# Designing a minibinder for a cupin domain

The target is a cupin domain-containing protein from Alphaproteobacteria, possibly one domain of a longer chain. The site is a largely hydrophobic face of β-strands bordered by loops.

Target sequence: MTRRNAALALGVLATTAFGPVLAGAQAKSPAVTVTTLFSGTETAAGQPITLPSGPVRLVVSEYVIPPGSVLPVHRHPYARYGYVQAGRLKITNVQTGLAKVFGPGDVIVEMINVWHSATPVGTATVRLLVFDQLPPGGVATELRH

Our starting binder has 68 residues and meets the site through a loop and two helices: DDDDFDIDDLDYEDDPEGVLFDRKFAYFVLAMLIITFRRNGMSYDEAYREAKRIVRMFYDRHMRRVAQ

Computed backbone of the complex, before any changes:
Amino acid sequence: MTRRNAALALGVLATTAFGPVLAGAQAKSPAVTVTTLFSGTETAAGQPITLPSGPVRLVVSEYVIPPGSVLPVHRHPYARYGYVQAGRLKITNVQTGLAKVFGPGDVIVEMINVWHSATPVGTATVRLLVFDQLPPGGVATELRH
Amino acid sequence: DDDDFDIDDLDYEDDPEGVLFDRKFAYFVLAMLIITFRRNGMSYDEAYREAKRIVRMFYDRHMRRVAQ
């Protein structure tokens, strides 16, 4: 269950009031709406979400994963977050055998140091935007051999 | 500095190819960037401004893809 709250500190703009003229084809609500996509302290494998202790090197990557391809078994030693922009991706924890499918609009909080693989489901190409928060010299992905 | 656009003013129209760039995506990107920049010592105002600039860059790239 997610919390929808925080009409948000940034929502103060709604007070100005005089938008009847803009009520045309694409009326903007004077109140900010906030929808929580994810709230939790754990990765997809139930581990605490942790960040590197020092400065962070941010890497932003776009993954394009065609139907029929396979992301081989790998793991991420540091925090990684993804947003599915298109397609559906099945991620399998190879240590437990459990799998989950993520589709458009889903946030993926990646497992840390857990071996997993991934495959697209169906006929659509999967597109992800991926954020790695690494220590300066860290690598995002370790392949199994 | 011309960085005072509002994330809520981006044109979040449907993508004919089904690749999402919606308001939720834009705020997800914004939040992840601000969190990182703040951890690295940037002030909130600087982090927010830089994160917005990057969201706009992703938006412009997305719109070029949609236009093709």

All structures and binding effects here are computed, and none of these binders has been made or tested. Each round mutates the baseline, the best binder so far.

## Leu20→Val, Val29→Leu and Met57→Gln

Leu20 hydrogen-bonds through its backbone to the target's Gln85 and touches its Pro104. Val29 meets target Phe131, and Met57 has no steady partner. How would you describe the predicted binding?

It is greatly impaired, with no reliable placement on the target. Reshaping two hydrophobic contacts may spoil the fit, but we cannot apportion blame.

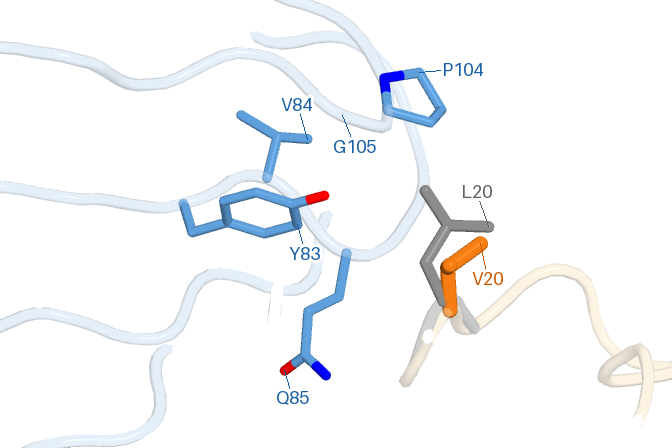
Leu20→Val, overlaid on the earlier pose near target Gln85 and Pro104, with the old side chain gray, the new one orange and target residues blue. Dashes in these pictures mark polar contacts in a single prediction; a bond that most other predictions lack is treated as absent in the text.

## Leu33→Ile and Arg61→His

Leu33 rests against the target's Phe131, and Arg61 forms a salt bridge with its Glu62. Do these mutations weaken the modelled interaction?

Yes, and the binder's position becomes uncertain. Histidine, shorter and mostly neutral, probably cannot keep the bridge, though isoleucine's different branching may also matter.

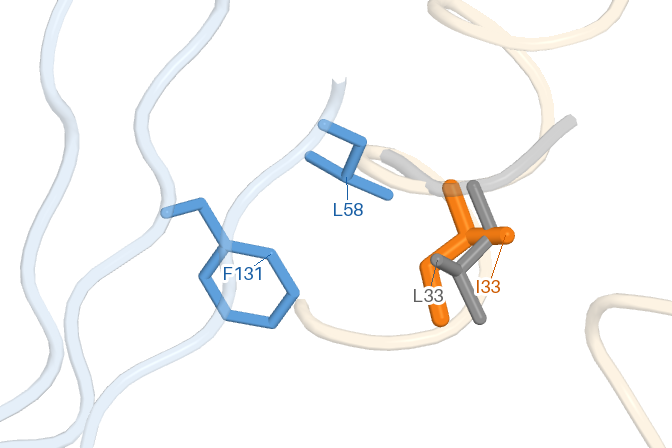
Leu33→Ile beside target Leu58 and Phe131.

## Lys24→Arg and Arg39→Ala

Lys24 lies against the target's Leu37, while Arg39 touches its Leu51 and hydrogen-bonds to its Pro52 backbone. Suppose we change both: is binding predicted to drop?

No, it is predicted to stay about level, and we keep the baseline. Arg24 preserves the charge and the Leu37 contact. Ala39 only grazes the target, suggesting that Arg39 is dispensable.

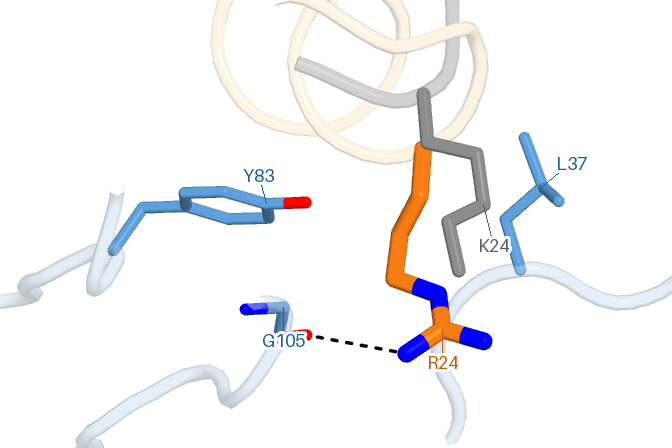
Lys24→Arg among target Leu37, Tyr83 and Gly105.

## Val19→Trp, Phe25→Met and Arg65→Pro

Val19 touches the target's Gln85 and Arg127, Phe25 its Tyr83, Gln85 and Leu129, and Arg65 pairs with its Glu62. We need a binder at least as good as the baseline, so does this one qualify?

No, its predicted binding falls far short, without a dependable pose. Tryptophan's bulk, the lost phenyl ring or proline's disruption of a helix could each be responsible.

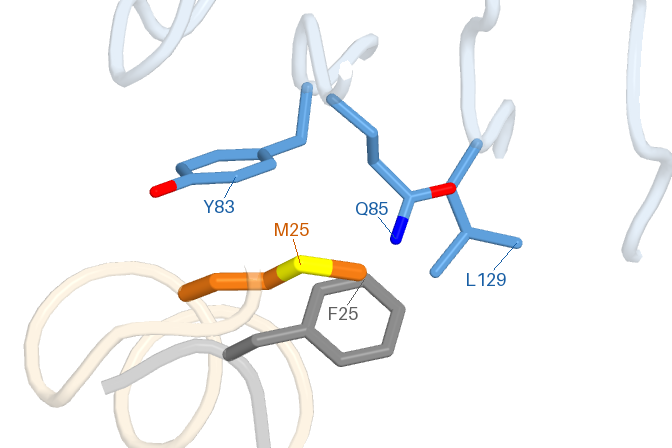
Phe25→Met near target Tyr83, Gln85 and Leu129.

## Thr36→Gly

Thr36 nestles against the target's Val56 and Leu58 and hydrogen-bonds to its Gln133. What becomes of predicted binding?

It is impaired, and the docking is uncertain. Glycine has no side chain for those contacts and may also loosen the first helix.

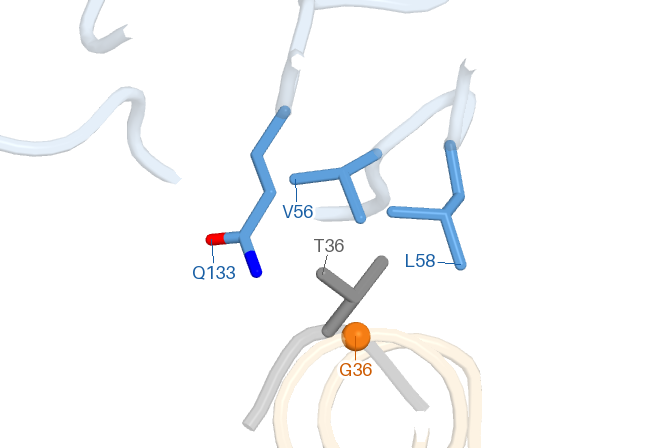
Thr36→Gly beside target Val56, Leu58 and Gln133.

## Val29→Ile, Phe37→Tyr and Arg39→Ala

Val29 meets the target's Phe131, Arg39 holds its Leu51 and Pro52, and Phe37 has no lasting contact. Does this combination weaken the computed interaction?

No, it is predicted to tighten, and all three mutations enter the baseline. Ile29 reaches target Leu129 as well as Phe131. Ala39 touches target Pro52 and makes a backbone hydrogen bond with Gly54, while Tyr37 stays unengaged. Binder Ile35 also meets Pro52, and Lys24 bonds to the target's Leu37 backbone. Fuller hydrophobic packing may help, but no mutation earns the credit alone.

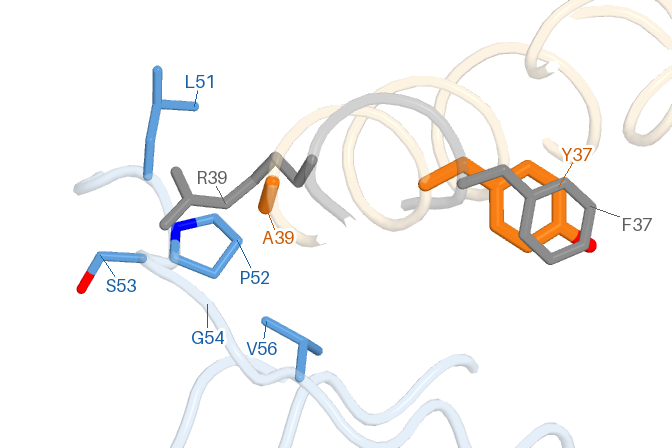
Arg39→Ala and Phe37→Tyr, with target Leu51, Pro52, Gly54 and Val56.

## Thr36→Ser

Thr36 still touches the target's Val56 and Leu58 and bonds to its Gln133. If we remove its methyl group, is binding expected to drop?

No, it is expected to rise, so we carry Ser36 forward. It keeps Leu58 and the Gln133 bond but leaves Val56, and Ala39 loses its bond to target Gly54. These losses do not explain the gain. Perhaps serine fits more easily while retaining the hydroxyl that glycine lacks.

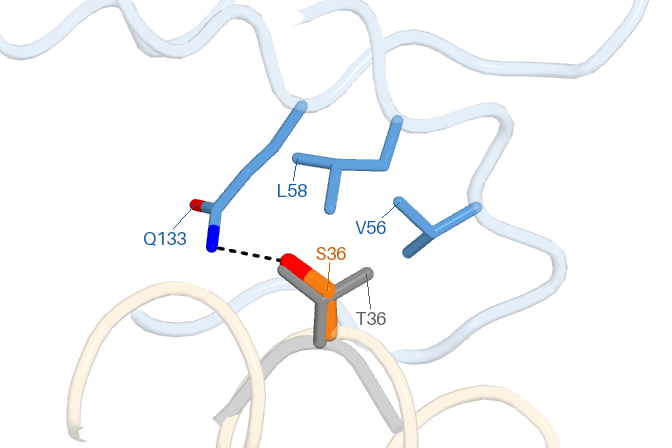
Thr36→Ser with target Val56, Leu58 and Gln133.

## Phe21→Leu and Ser36→Val

Phe21 only brushes the target's Gln85, while Ser36 contacts its Leu58 and bonds to its Gln133. Does this variant at least match the baseline?

No, predicted binding is far poorer, with no trustworthy pose. Valine resembles threonine in shape but lacks a hydroxyl, so the Gln133 bond is a suspect, though Leu21 may contribute.

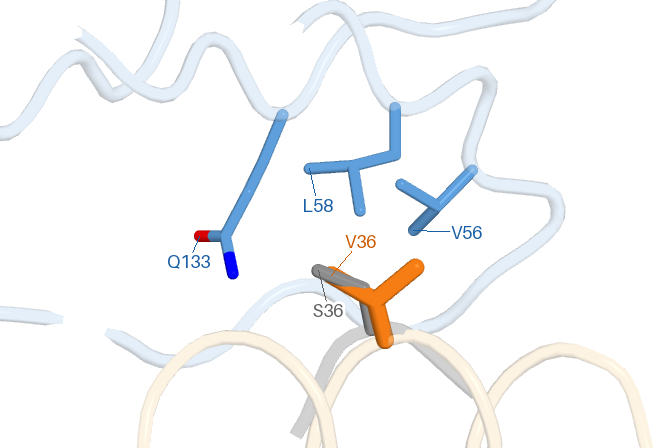
Ser36→Val, overlaid on the earlier pose near target Val56, Leu58 and Gln133.

## Tyr44→Ala

Tyr44, in the second helix, makes no steady contact with the target. How does predicted binding respond?

It is essentially unchanged, and the baseline stands. Alanine makes no steady contact either, so the ring seems to add little to the interface.

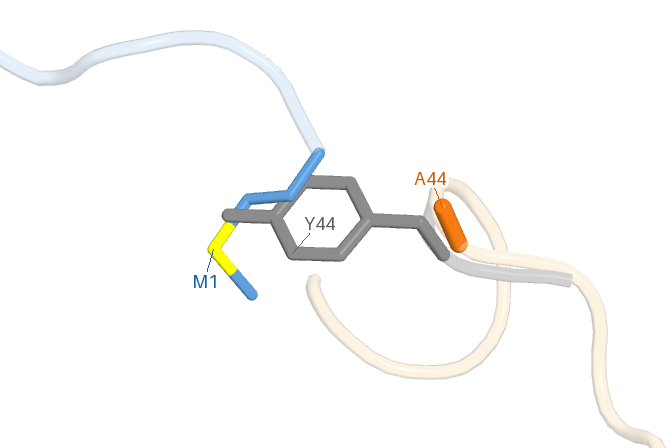
Tyr44→Ala with target Met1.

## Lys24→Glu

Lys24 now lies along the target's Leu37 and Tyr83 and hydrogen-bonds to its Gly105 backbone. Does reversing the charge weaken the modelled interaction?

Yes, severely, and no convincing pose emerges. Lysine and the previously tolerated arginine can both donate hydrogen bonds to backbone carbonyls. Glutamate cannot, and probably repels them.

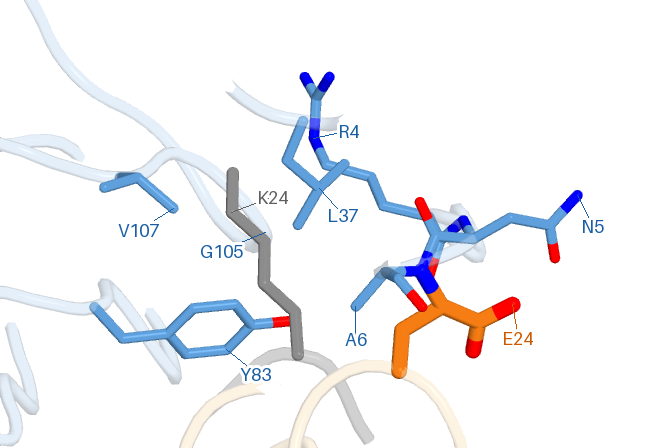
Lys24→Glu near target Leu37, Tyr83 and Gly105.

## Phe28→Met and Asn40→Leu

Phe28 sits among the target's Tyr81, Gly82, Tyr83, Val107 and Phe131. Asn40 touches its Pro55 and Val56, bonding to the latter's backbone. With both replaced, is binding predicted to drop?

Yes, it is predicted to drop steeply, leaving the placement unresolved. Methionine lacks a flat ring for this aromatic patch, and leucine lacks a hydrogen-bonding amide. Either could matter.

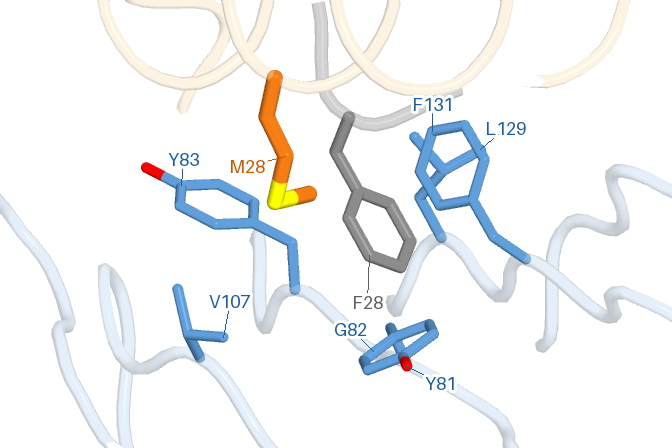
Phe28→Met among target Tyr81, Gly82, Tyr83, Val107 and Phe131.

## Asp9→Gln and Arg65→Lys

Asp9 and Arg65 began with salt bridges to the target's Lys28 and Glu62, respectively, but neither has a steady partner in this baseline. Does the variant meet our standard?

Yes, it surpasses the baseline in predicted binding, and we adopt both mutations. Neither new residue holds the target, but binder Glu17 gains a salt bridge with target Arg127. The effect may be indirect, and we cannot assign it to either mutation.

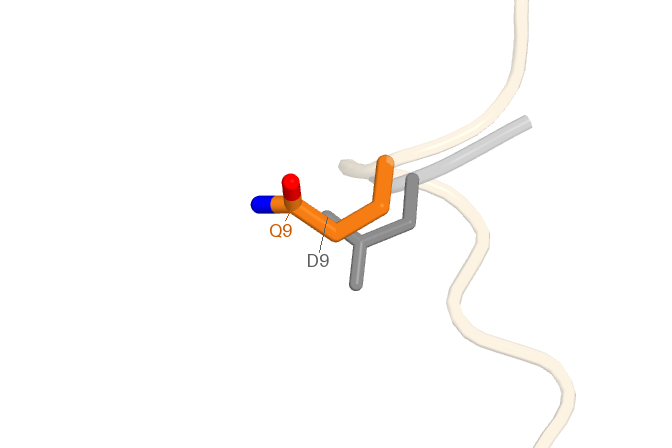
Asp9→Gln, with no target residue close enough to draw.

## Ile29→Arg

Ile29 fits against the target's Leu129 and Phe131. What is the predicted outcome for binding?

It is badly impaired, with no settled pose. Valine and isoleucine both suit this oily surface, whereas arginine would probably bury a long, charged side chain there.

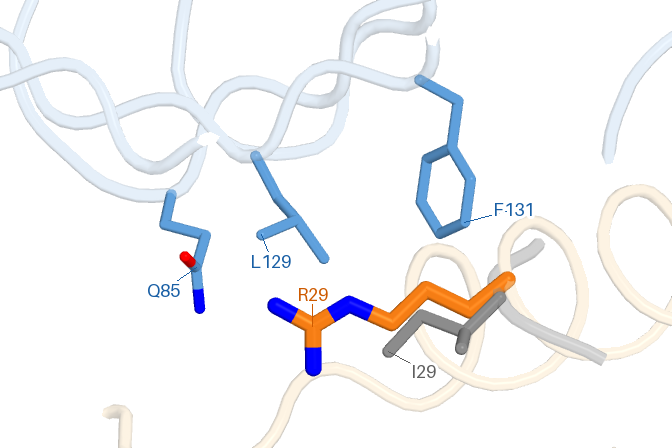
Ile29→Arg, overlaid on the earlier pose near target Gln85, Leu129 and Phe131.

## Lys24→Glu, Phe28→Ile and Leu33→Val

Lys24 bonds to the target's Leu37 and Gly105 backbones, Phe28 covers its aromatic patch, and Leu33 touches its Phe131. Is the computed interaction weakened?

Yes, predicted binding is much weaker and the pose unreliable. Glu24 alone was already very damaging, so we learn little about the other two mutations.

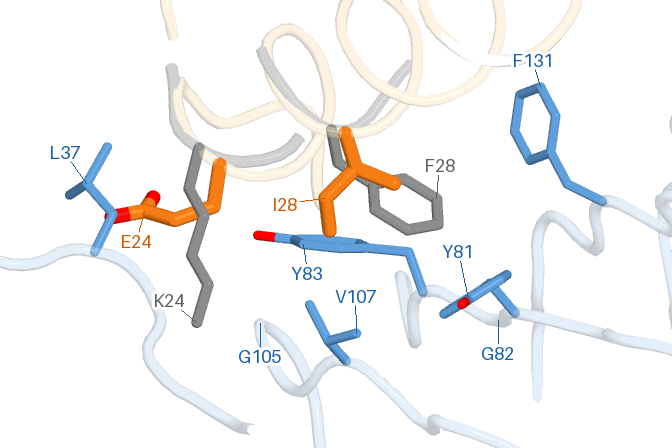
Phe28→Ile and Lys24→Glu, overlaid on the earlier pose near target Leu37, Tyr83, Gly105 and Phe131.

## Leu20→Val

Leu20 makes backbone hydrogen bonds with the target's Gln85 and touches both Gln85 and Pro104. If this is our only mutation, is binding predicted to drop?

Yes, it is predicted to drop. Val20 keeps the Gln85 interactions but loses Pro104, suggesting that leucine's extra reach matters.

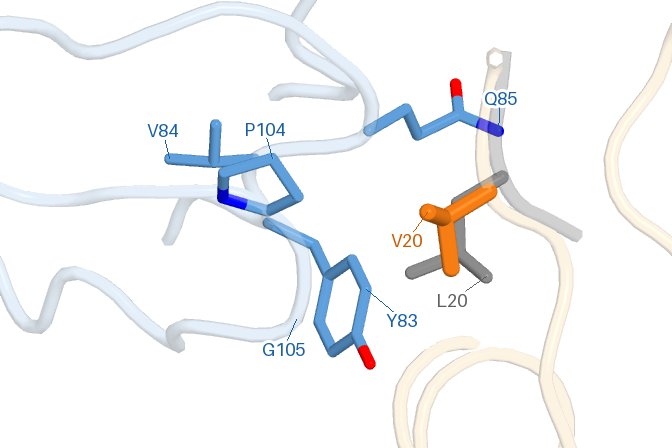
Leu20→Val beside target Gln85 and Pro104.

## Phe25→Ile, Phe28→Leu and Ser36→Val

Phe25 and Phe28 share the target's Tyr83 and reach its Leu129 and Phe131, respectively. Ser36 bonds to its Gln133. Is this variant at least the baseline's equal?

No, it falls far below in predicted binding and cannot be placed with confidence. Hydrophobicity alone seems insufficient, though we cannot separate the lost rings from the lost hydroxyl.

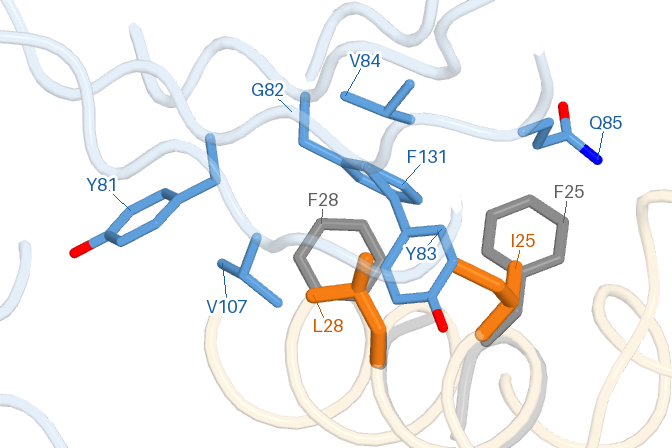
Phe28→Leu and Phe25→Ile, overlaid on the earlier pose near target Tyr81, Tyr83, Gln85 and Phe131.

## Ala39→Phe

Ala39 rests against the target's Pro52. How would you expect binding to change?

It is predicted to be greatly impaired, with no credible pose. Small alanine and flexible arginine both fit beside this loop, so a rigid, bulky ring probably crowds it.

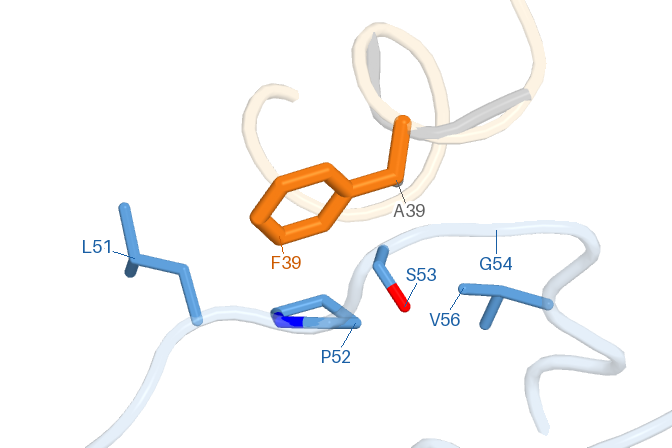
Ala39→Phe, overlaid on the earlier pose near target Leu51, Pro52, Gly54 and Val56.

## What this target wants

The best design carries Asp9→Gln, Val29→Ile, Thr36→Ser, Phe37→Tyr, Arg39→Ala and Arg65→Lys. It is predicted to bind far better than the start, with a confidently modelled interface.

Its sequence is: DDDDFDIDQLDYEDDPEGVLFDRKFAYFILAMLIISYRANGMSYDEAYREAKRIVRMFYDRHMRKVAQ

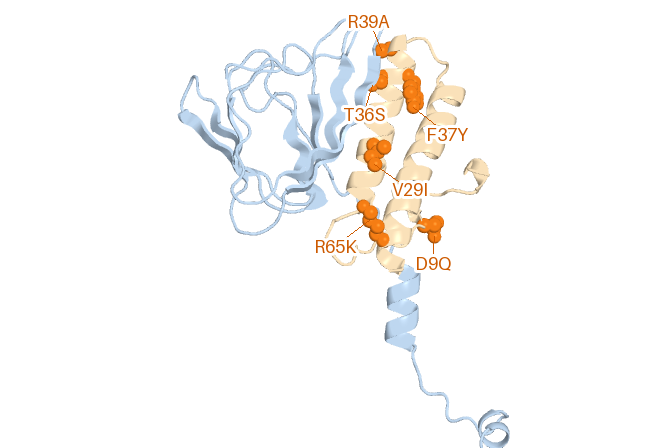
The final complex, with the target pale blue, the binder pale orange and side chains that differ from the start as orange spheres.

The predictions favor a hydrophobic first helix laid across the target's Tyr81, Tyr83, Leu129 and Phe131. Binder Phe25, Phe28, Ile29, Met32 and Leu33 supply that face. The rings appear worth keeping, though they were only replaced alongside other mutations.

Around this core, the predictions favor leucine at binder position 20 to reach target Pro104, a positive hydrogen-bond donor at 24, a small hydroxyl at 36 for target Gln133, and a small or flexible residue at 39. The best model also has Asn40 bonding to the target's Val56 backbone, and Glu17 and Arg61 pairing with its Arg127 and Glu62.

The predictions weigh against valine at binder position 20, glutamate at 24, arginine at 29, glycine and probably valine at 36, and a bulky ring at 39.